# Side-chain edits to a minibinder against an anti-sigma factor antagonist

A helical methionine marks the site on this gammaproteobacterial anti-sigma factor antagonist. It belongs to a largely nonpolar patch, along with a second methionine, leucines and two glycines, where the second helix of a 74-residue minibinder rests.

Target sequence: MRYEISQQGNSTVLQVNEERFDAKLAPQFREVLETLTPDLSPNVVLDISNVKFMDSSGLGAVMGVYKMLRDKKIAVANAQKPVQDLFKLTRMDRLIKTYTSVDEALATAV

Starting binder: ERWSRRELREIFELFEELVERVDDFELTREGSTYTLALVDRRTGEIIAVIAEARSLREIKRQLSELLEIQREFF

A model of the two together, with the target as the first chain:
């Protein structure tokens, strides 16, 4: 999985540099987050601005990481319309907060 | 249409539980790829792709995984 990671205050921003977040990517995403866990800040922002397509496997991977990182605040930023619709249809937007930009996600991370 | 009635029933039951809607959904196959999507009946446009895989078994597995998460939290 192609990604970039940065630290900004008490927040880690992980940018997913893939266009399809599907069954091929899902296990790679889980493995990356598992490996990064010791280094993650208390607030984690998943920047998915490059993701044009997500299905239930991709969403399952995001939510699996949400469960794994219960001691942290996890947010999603920059979800494109098809991805936003998937979160809403499955009610996952009630569990993980979504923001229109990384800056908005960081502003609420006090 | 040539899909097993049991497999189709299982997939539709999982889908209906996963997405609190009874709106139009379609299970289609192009080549070796199955796509389960929510479709706007008026326009025929895909509202969201729920699952995409090379077998119905994998479609069921993907839906079941999300349902387990939903059941844990909702």
């Amino acid at each position: 999985m192609r990604y970039e990671i940065s630290q900004q205050g008490n927040s880690t921003v992980l940018q997913v540099n893939e266009e399809r977040f599907d069954a091929k990517l899902a296990p790679q995403f889980r493995e990356v987050l598992e490996t990064l866990t010791p280094d993650l800040s208390p607030n984690v922002v998943l920047d998915i601005s490059n993701v044009k397509f997500m299905d239930s496997s991709g969403l399952g991977a995001v939510m699996g990481v949400y469960k794994m990182l219960r001691d942290k605040k996890i947010a999603v930023a920059n979800a494109q319309k098809p991805v936003q619709d998937l979160f809403k249809l499955t009610r996952m937007d009630r569990l993980i907060k979504t923001y229109t930009s990384v800056d908005e996600a960081l502003a609420t991370a006090v | 249409e040539r899909w097993s009635r049991r497999e189709l029933r299982e997939i539709f039951e999982l889908f209906e539980e996963l997405v609190e809607r009874v709106d139009d959904f379609e299970l289609t196959r192009e080549g070796s790829t199955y796509t389960l999507a929510l479709v706007d009946r008026r326009t025929g446009e895909i509202i969201a792709v729920i699952a995409e895989a090379r077998s119905l078994r994998e479609i069921k597995r993907q839906l079941s995984e999300l349902l387990e998460i939903q059941r844990e939290f909702f």

That methionine, target Met92, meets Leu66 and Ile69 of the starting binder. Farther along the same binder helix, Phe73 lies against target Tyr66, Lys67 and Leu95. The binder's third strand supplies another set of contacts, including a backbone-to-backbone hydrogen bond from Ile50 to target Ser56.

All structures here are predictions, and designs are ranked by a computational score, not by experiment. A script chose the edits, and each variant was made from, and compared with, the best design so far. Close-ups show the old side chain in gray, the new one in orange and target residues in blue.

## Glu20 to tyrosine and Leu66 to methionine

Binder Glu20, in a loop beside target Arg91, became tyrosine. Leu66, which touched target Ser56, Leu59 and Met92 from the second helix, became methionine. The variant ranked below the start. It could not be placed on the target with confidence, so its contacts are unknown and the drop cannot be assigned to either edit.

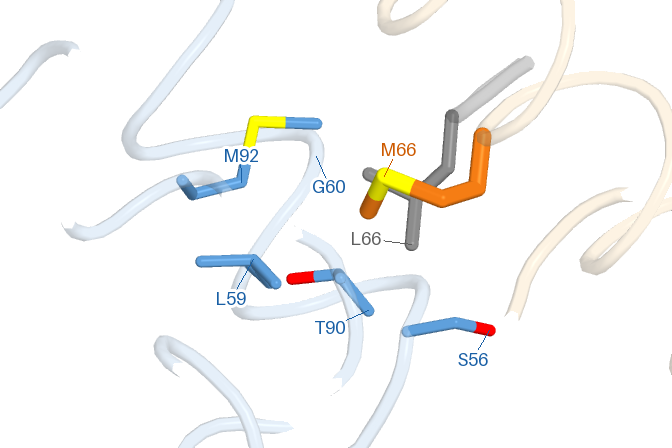
Binder Leu66 to methionine, with target Ser56, Leu59, Gly60, Thr90 and Met92. Dashes in these pictures mark polar contacts in a single prediction; a bond that most other predictions lack is treated as absent in the text.

## Phe73 to lysine

Lysine replaced binder Phe73, whose ring rested on target Tyr66, Lys67 and Leu95 at the end of the second helix. The rank fell sharply. No reliable complex was predicted, plausibly because the edit removes a broad nonpolar surface and brings a positive charge close to the target's own Lys67.

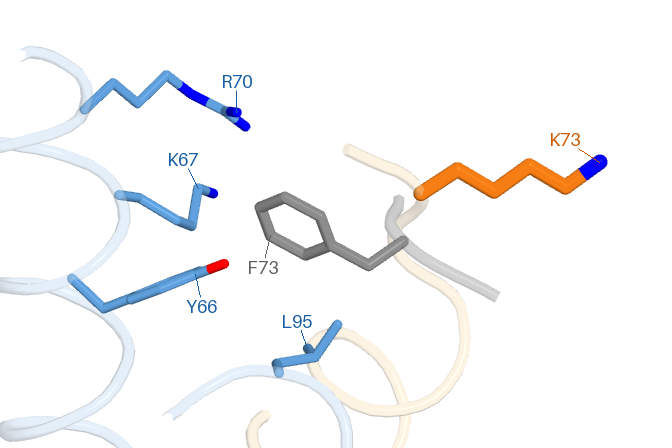
Binder Phe73 to lysine, with the variant laid onto the earlier design's pose.

## Leu63 to phenylalanine and Leu66 to tyrosine

Two leucines of the binder's second helix became aromatic. Leu63 had only grazed target Ser56, whereas Leu66 sat against target Ser56, Leu59 and Met92. This design ranked much lower. Its placement was uncertain, and although crowding by the larger rings is a reasonable explanation, this pair alone cannot show which mattered.

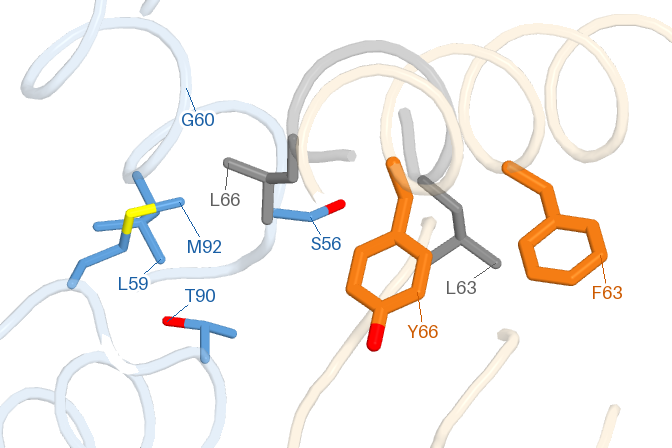
Binder Leu66 to tyrosine and Leu63 to phenylalanine, superimposed on the earlier pose.

## Ile47 to arginine and Phe73 to threonine

Binder Ile47, on the third strand and just within reach of target Asp85, became arginine, while threonine replaced the Phe73 ring beside target Tyr66, Lys67 and Leu95. The result ranked lower.

Arg47 formed a salt bridge with target Asp85, and the backbone of binder Glu17 gained a hydrogen bond to target Arg91. Thr73 still reached target Tyr66 and Leu95 but not Lys67, and binder Ile69 lost target Met92. The reduced packing may have outweighed the added polar contacts.

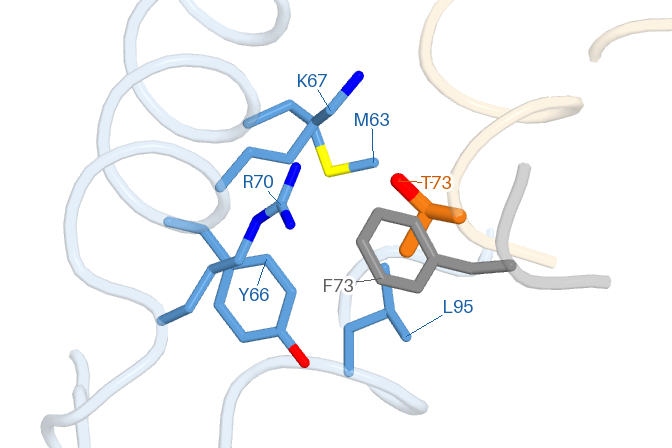
Binder Phe73 to threonine, with target Met63, Tyr66, Lys67, Arg70 and Leu95.

## Leu66 to tyrosine

Tyrosine was next introduced alone at binder position 66, where leucine contacted target Ser56, Leu59 and Met92. The design ranked far below the start. Again the prediction settled on no dependable arrangement. This edit is therefore enough to cause a large drop without the change at binder position 63, probably because the ring and its hydroxyl overfill a space suited to leucine.

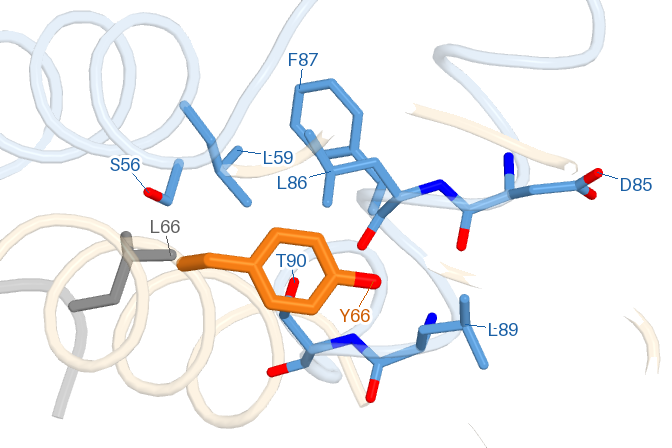
Binder Leu66 to tyrosine, with the variant overlaid on the earlier pose.

## Val49 to arginine

On the binder's third strand, Val49 lay against target Phe53 before becoming arginine. The variant lost ground in the ranking. Its position on the target was unresolved, but a long, charged side chain is likely a poor substitute for compact valine next to this aromatic ring, particularly with target Arg20 nearby.

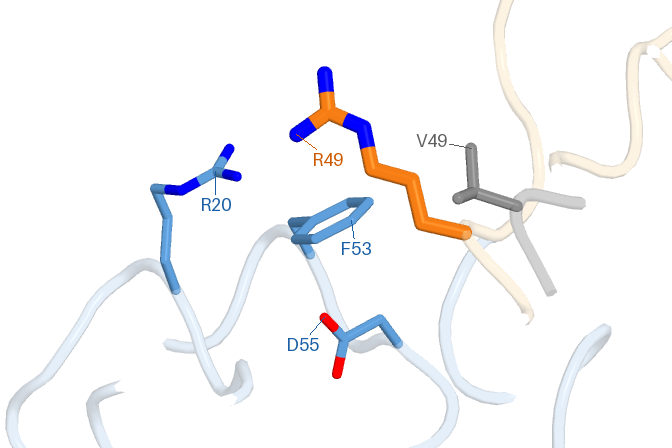
Binder Val49 to arginine, with target Arg20, Phe53 and Asp55.

## Leu38 to arginine and Arg61 to lysine

Binder Leu38, which touched target Leu89 from the second strand, became arginine. Arg61, a second-helix residue with no consistent target partner, became lysine. The rank barely moved, and the starting design was retained.

Arg38 still leaned on target Leu89, presumably through its hydrocarbon stem, and Lys61 found no regular partner. Binder Ile47, Ile69 and Glu72 added packing against target Asp85, Gly60 and Lys67, respectively. Meanwhile binder Glu65 lost its salt bridge to target Arg30, and Ile69 left target Met92. These shifts may have roughly canceled.

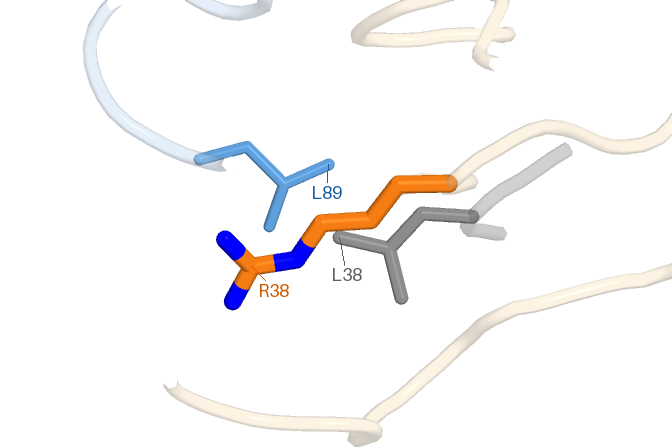
Binder Leu38 to arginine, with target Leu89.

## Ile47 to alanine and Ile69 to lysine

Binder Ile47, in marginal contact with target Asp85, was shortened to alanine, and lysine replaced Ile69, which bridged target Met63 and Met92 from the second helix. The pair ranked much lower. No trustworthy interface emerged. A charge placed between two methionines is the likelier cause, although neither edit was tested separately.

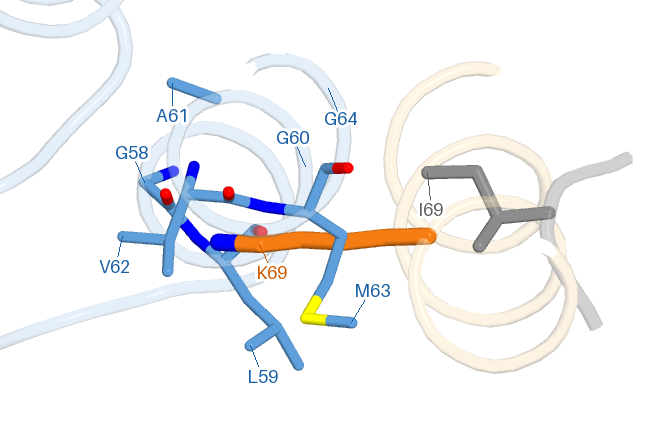
Binder Ile69 to lysine, with the variant set onto the earlier pose.

## Gln62 to histidine

Histidine replaced Gln62 of the binder's second helix, which hydrogen-bonded to target Ser56 and Ser57 and packed against the latter. The design ranked lower. His62 preserved both hydrogen bonds but moved its packing to Ser56. Binder Glu72 gained packing against target Lys67, while binder Glu65 and Ile69 parted from target Arg30 and Met92, respectively. The rigid ring may satisfy the serines only by slightly shifting the helix.

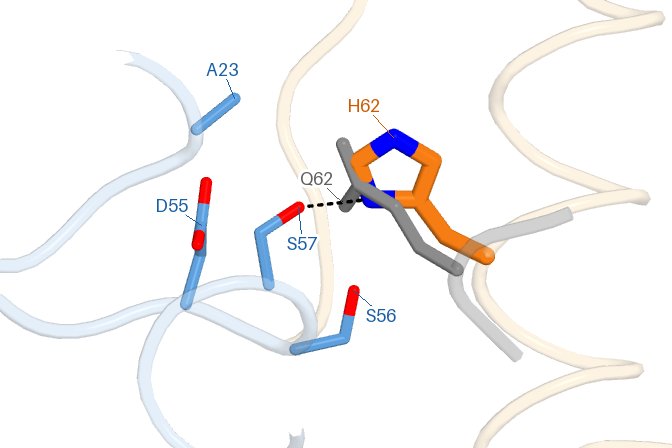
Binder Gln62 to histidine, with target Ala23, Asp55, Ser56 and Ser57.

## Ala48 to lysine

Binder Ala48, a third-strand residue that only brushed target Leu89, became lysine. The variant ranked about level with the start and did not replace it. Lys48 donated a hydrogen bond to the backbone of target Pro82, and binder Ile69 reached target Lys67, but binder Glu52 came near the similarly charged target Asp55. The position evidently has room for a longer side chain, though a hydrogen bond that competes with water may add little.

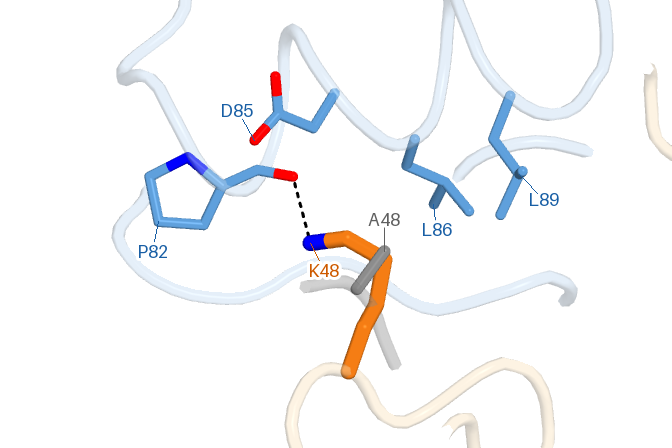
Binder Ala48 to lysine, with target Pro82, Asp85, Leu86 and Leu89.

## Leu66 to arginine

Arginine took the place of binder Leu66 amid target Ser56, Leu59 and Met92. The rank dropped steeply. The prediction gave no credible docking, consistent with the cost of burying a large, charged group among mostly nonpolar neighbors.

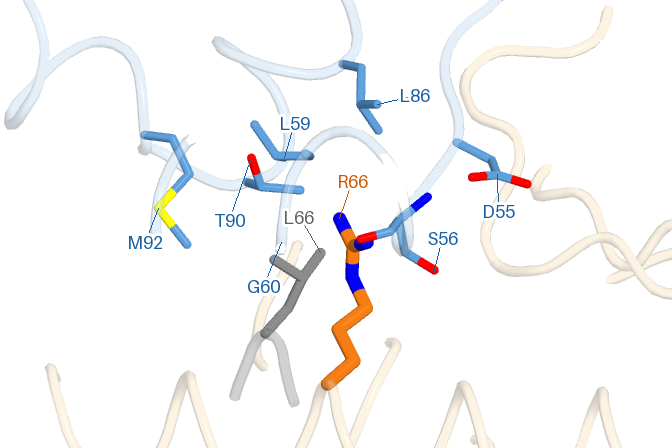
Binder Leu66 to arginine, with the variant superimposed on the earlier pose.

## Ala48 to leucine

Binder Ala48, with its slight contact to target Leu89, was this time changed to leucine. The design ranked far higher and became the running best.

Leu48 extended from the strand to target Pro82, Asp85 and Leu86, covering a helical surface that alanine had not reached. Binder Glu52 again approached target Asp55. Since the lysine variant shared that feature and offered length without an improvement, the rise most likely reflects leucine's branched, nonpolar packing.

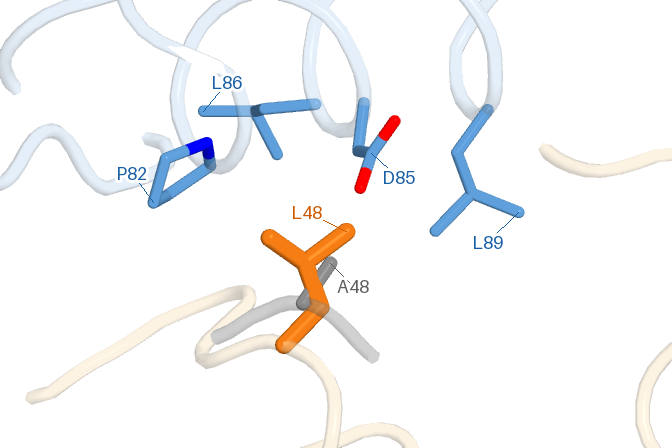
Binder Ala48 to leucine, with target Pro82, Asp85, Leu86 and Leu89.

## Leu66 to methionine

In the design carrying Leu48, binder Leu66 still met target Ser56, Leu59 and Met92, and it alone was changed to methionine. The variant ranked far below its parent.

Met66 kept target Ser56 and Leu59 but exchanged Met92 for Thr90. Binder Gln70 picked up target Met92 as Ile69 lost it, and binder Gln62 stopped packing against target Ser57. Hydrophobicity thus seems insufficient here: leucine's branched shape may seat the helix in a way that an unbranched, flexible chain does not.

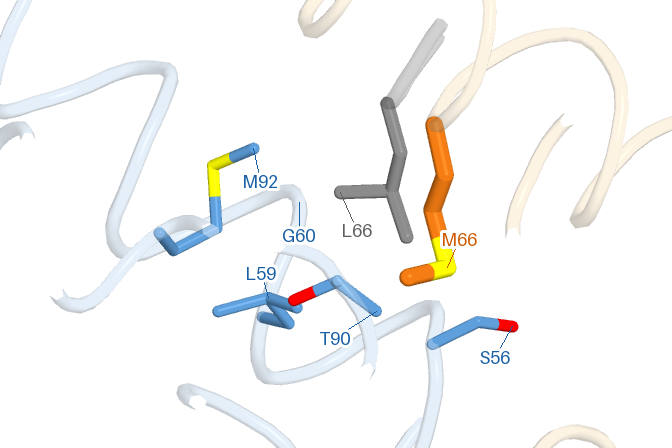
Binder Leu66 to methionine, with target Ser56, Leu59, Gly60, Thr90 and Met92.

## Glu65 to phenylalanine

Phenylalanine replaced Glu65 in the binder's second helix, removing a salt bridge to target Arg30. The design ranked higher and took the lead. The ring lay over target Gly60 and Gly64, and binder Ile69 added a contact with target Lys67. Glycines one turn apart leave a flat, open stretch on a helix, and covering it with a ring probably counted for more than the salt bridge.

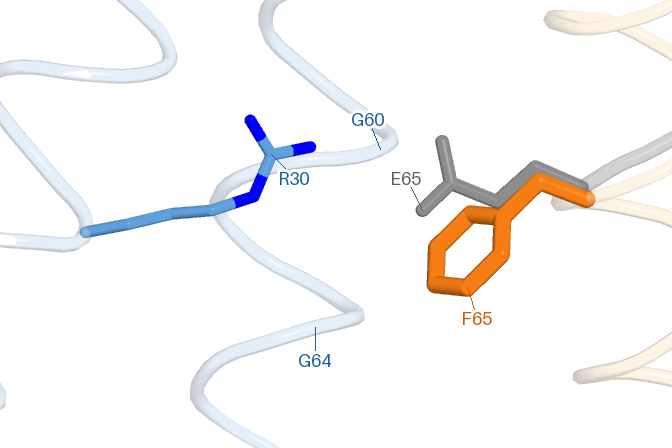
Binder Glu65 to phenylalanine, with target Arg30, Gly60 and Gly64.

## Lys60 to isoleucine and Phe74 to leucine

Binder Lys60, in the second helix and without a persistent target contact, became isoleucine. The terminal Phe74, which touched target Arg91, Arg94 and Leu95, became leucine. The pair improved the rank and was carried forward. Ile60 likewise had no stable partner, while Leu74 retained target Arg94 and Leu95 and gave up Arg91. The contacts do not explain the improvement, and neither edit can be credited alone.

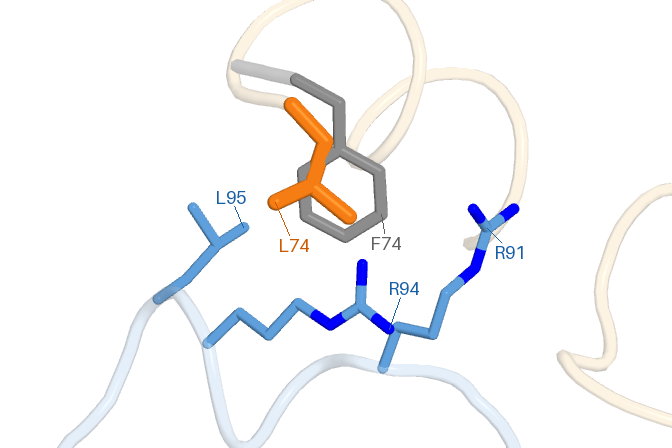
Binder Phe74 to leucine, with target Arg91, Arg94 and Leu95.

## Ile69 to tyrosine

Binder Ile69, now in contact with target Met63, Lys67 and Met92, was enlarged to tyrosine. The result ranked much lower than the running best.

Tyr69 kept target Met63 and Lys67, lost Met92, and pressed against Gly64 while hydrogen-bonding to its backbone. Binder Phe65 lost that same glycine, and Gln62 no longer packed against target Ser57, although Leu74 reached target Arg91. The tyrosine appears to abandon one methionine and compete for surface that Phe65 already covered.

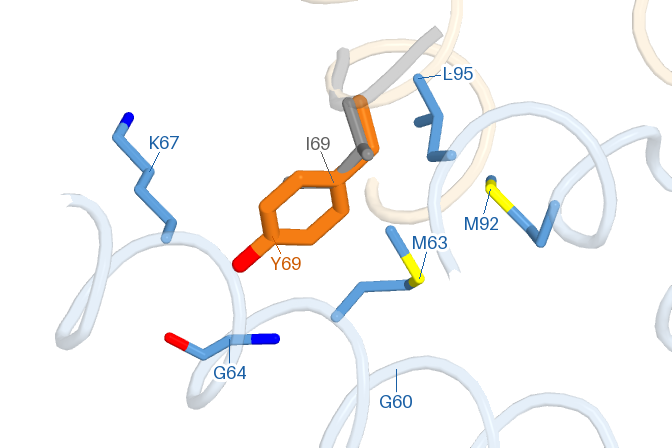
Binder Ile69 to tyrosine, with target Gly60, Met63, Gly64, Lys67, Met92 and Leu95.

## Arg21 to glycine and Gln62 to arginine

Binder Arg21, a loop residue skimming target Leu89, became glycine, and Gln62, hydrogen-bonded to target Ser56 and Ser57, became arginine. The rank was essentially unchanged, so the parent was kept.

Gly21 made no lasting contact. Arg62 lay against both serines but hydrogen-bonded only to Ser57. Binder Leu48 regained a lapsed contact with target Leu86, the Glu52 backbone bonded to target Asp55, and binder Ile50 lost a contact with target Leu89. The small gains and losses may have balanced.

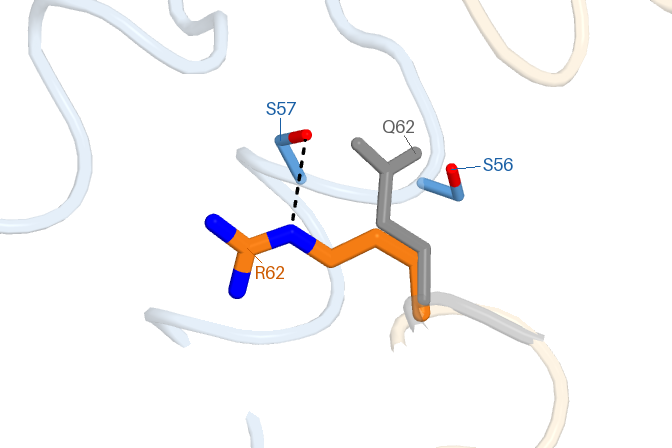
Binder Gln62 to arginine, with target Ser56 and Ser57.

## The resulting design

The best design overall ranked far above the start and differs from it by Leu48, Ile60, Phe65 and Leu74. Its interface is predicted with confidence, but whether it binds is unknown.

Final binder: ERWSRRELREIFELFEELVERVDDFELTREGSTYTLALVDRRTGEIILVIAEARSLREIIRQLSFLLEIQREFL

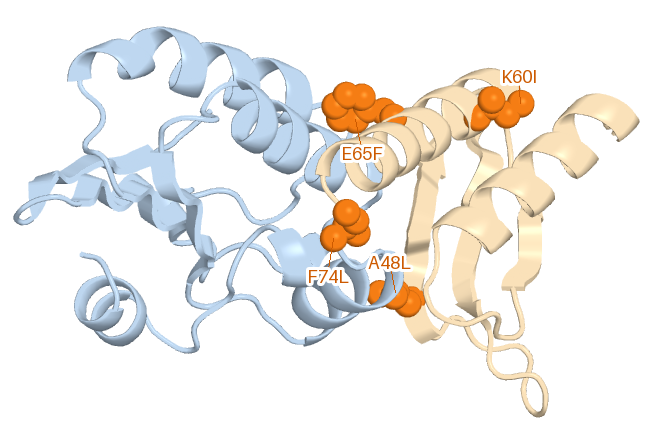
The whole final complex, with the target pale blue, the binder pale orange and side chains that differ from the start as orange spheres.

## What the predictions favor at this site

The predictions favor branched aliphatic side chains against target Met92 and its neighbors, supplied by binder Leu66 and Ile69. Every variant that altered either position ranked lower, even with a change as mild as leucine to methionine. Phenylalanine is favored at binder position 73, against target Tyr66, Lys67 and Leu95, and valine outranked arginine at position 49, beside target Phe53.

Both improvements traceable to a single edit extended nonpolar coverage: leucine at binder position 48, near target Pro82 and Asp85, and phenylalanine at position 65, over target Gly60 and Gly64. The target serines appear to suit a flexible hydrogen-bonding residue such as glutamine at binder position 62. Positive charge was tolerated at binder positions 38, 48 and 62, without lifting the rank.

The changes to avoid are positive charges at binder positions 49, 66, 73 and probably 69, and tyrosine at 66 or 69. In these rankings, a new salt bridge or hydrogen bond did not make up for disturbed packing along the binder's second helix.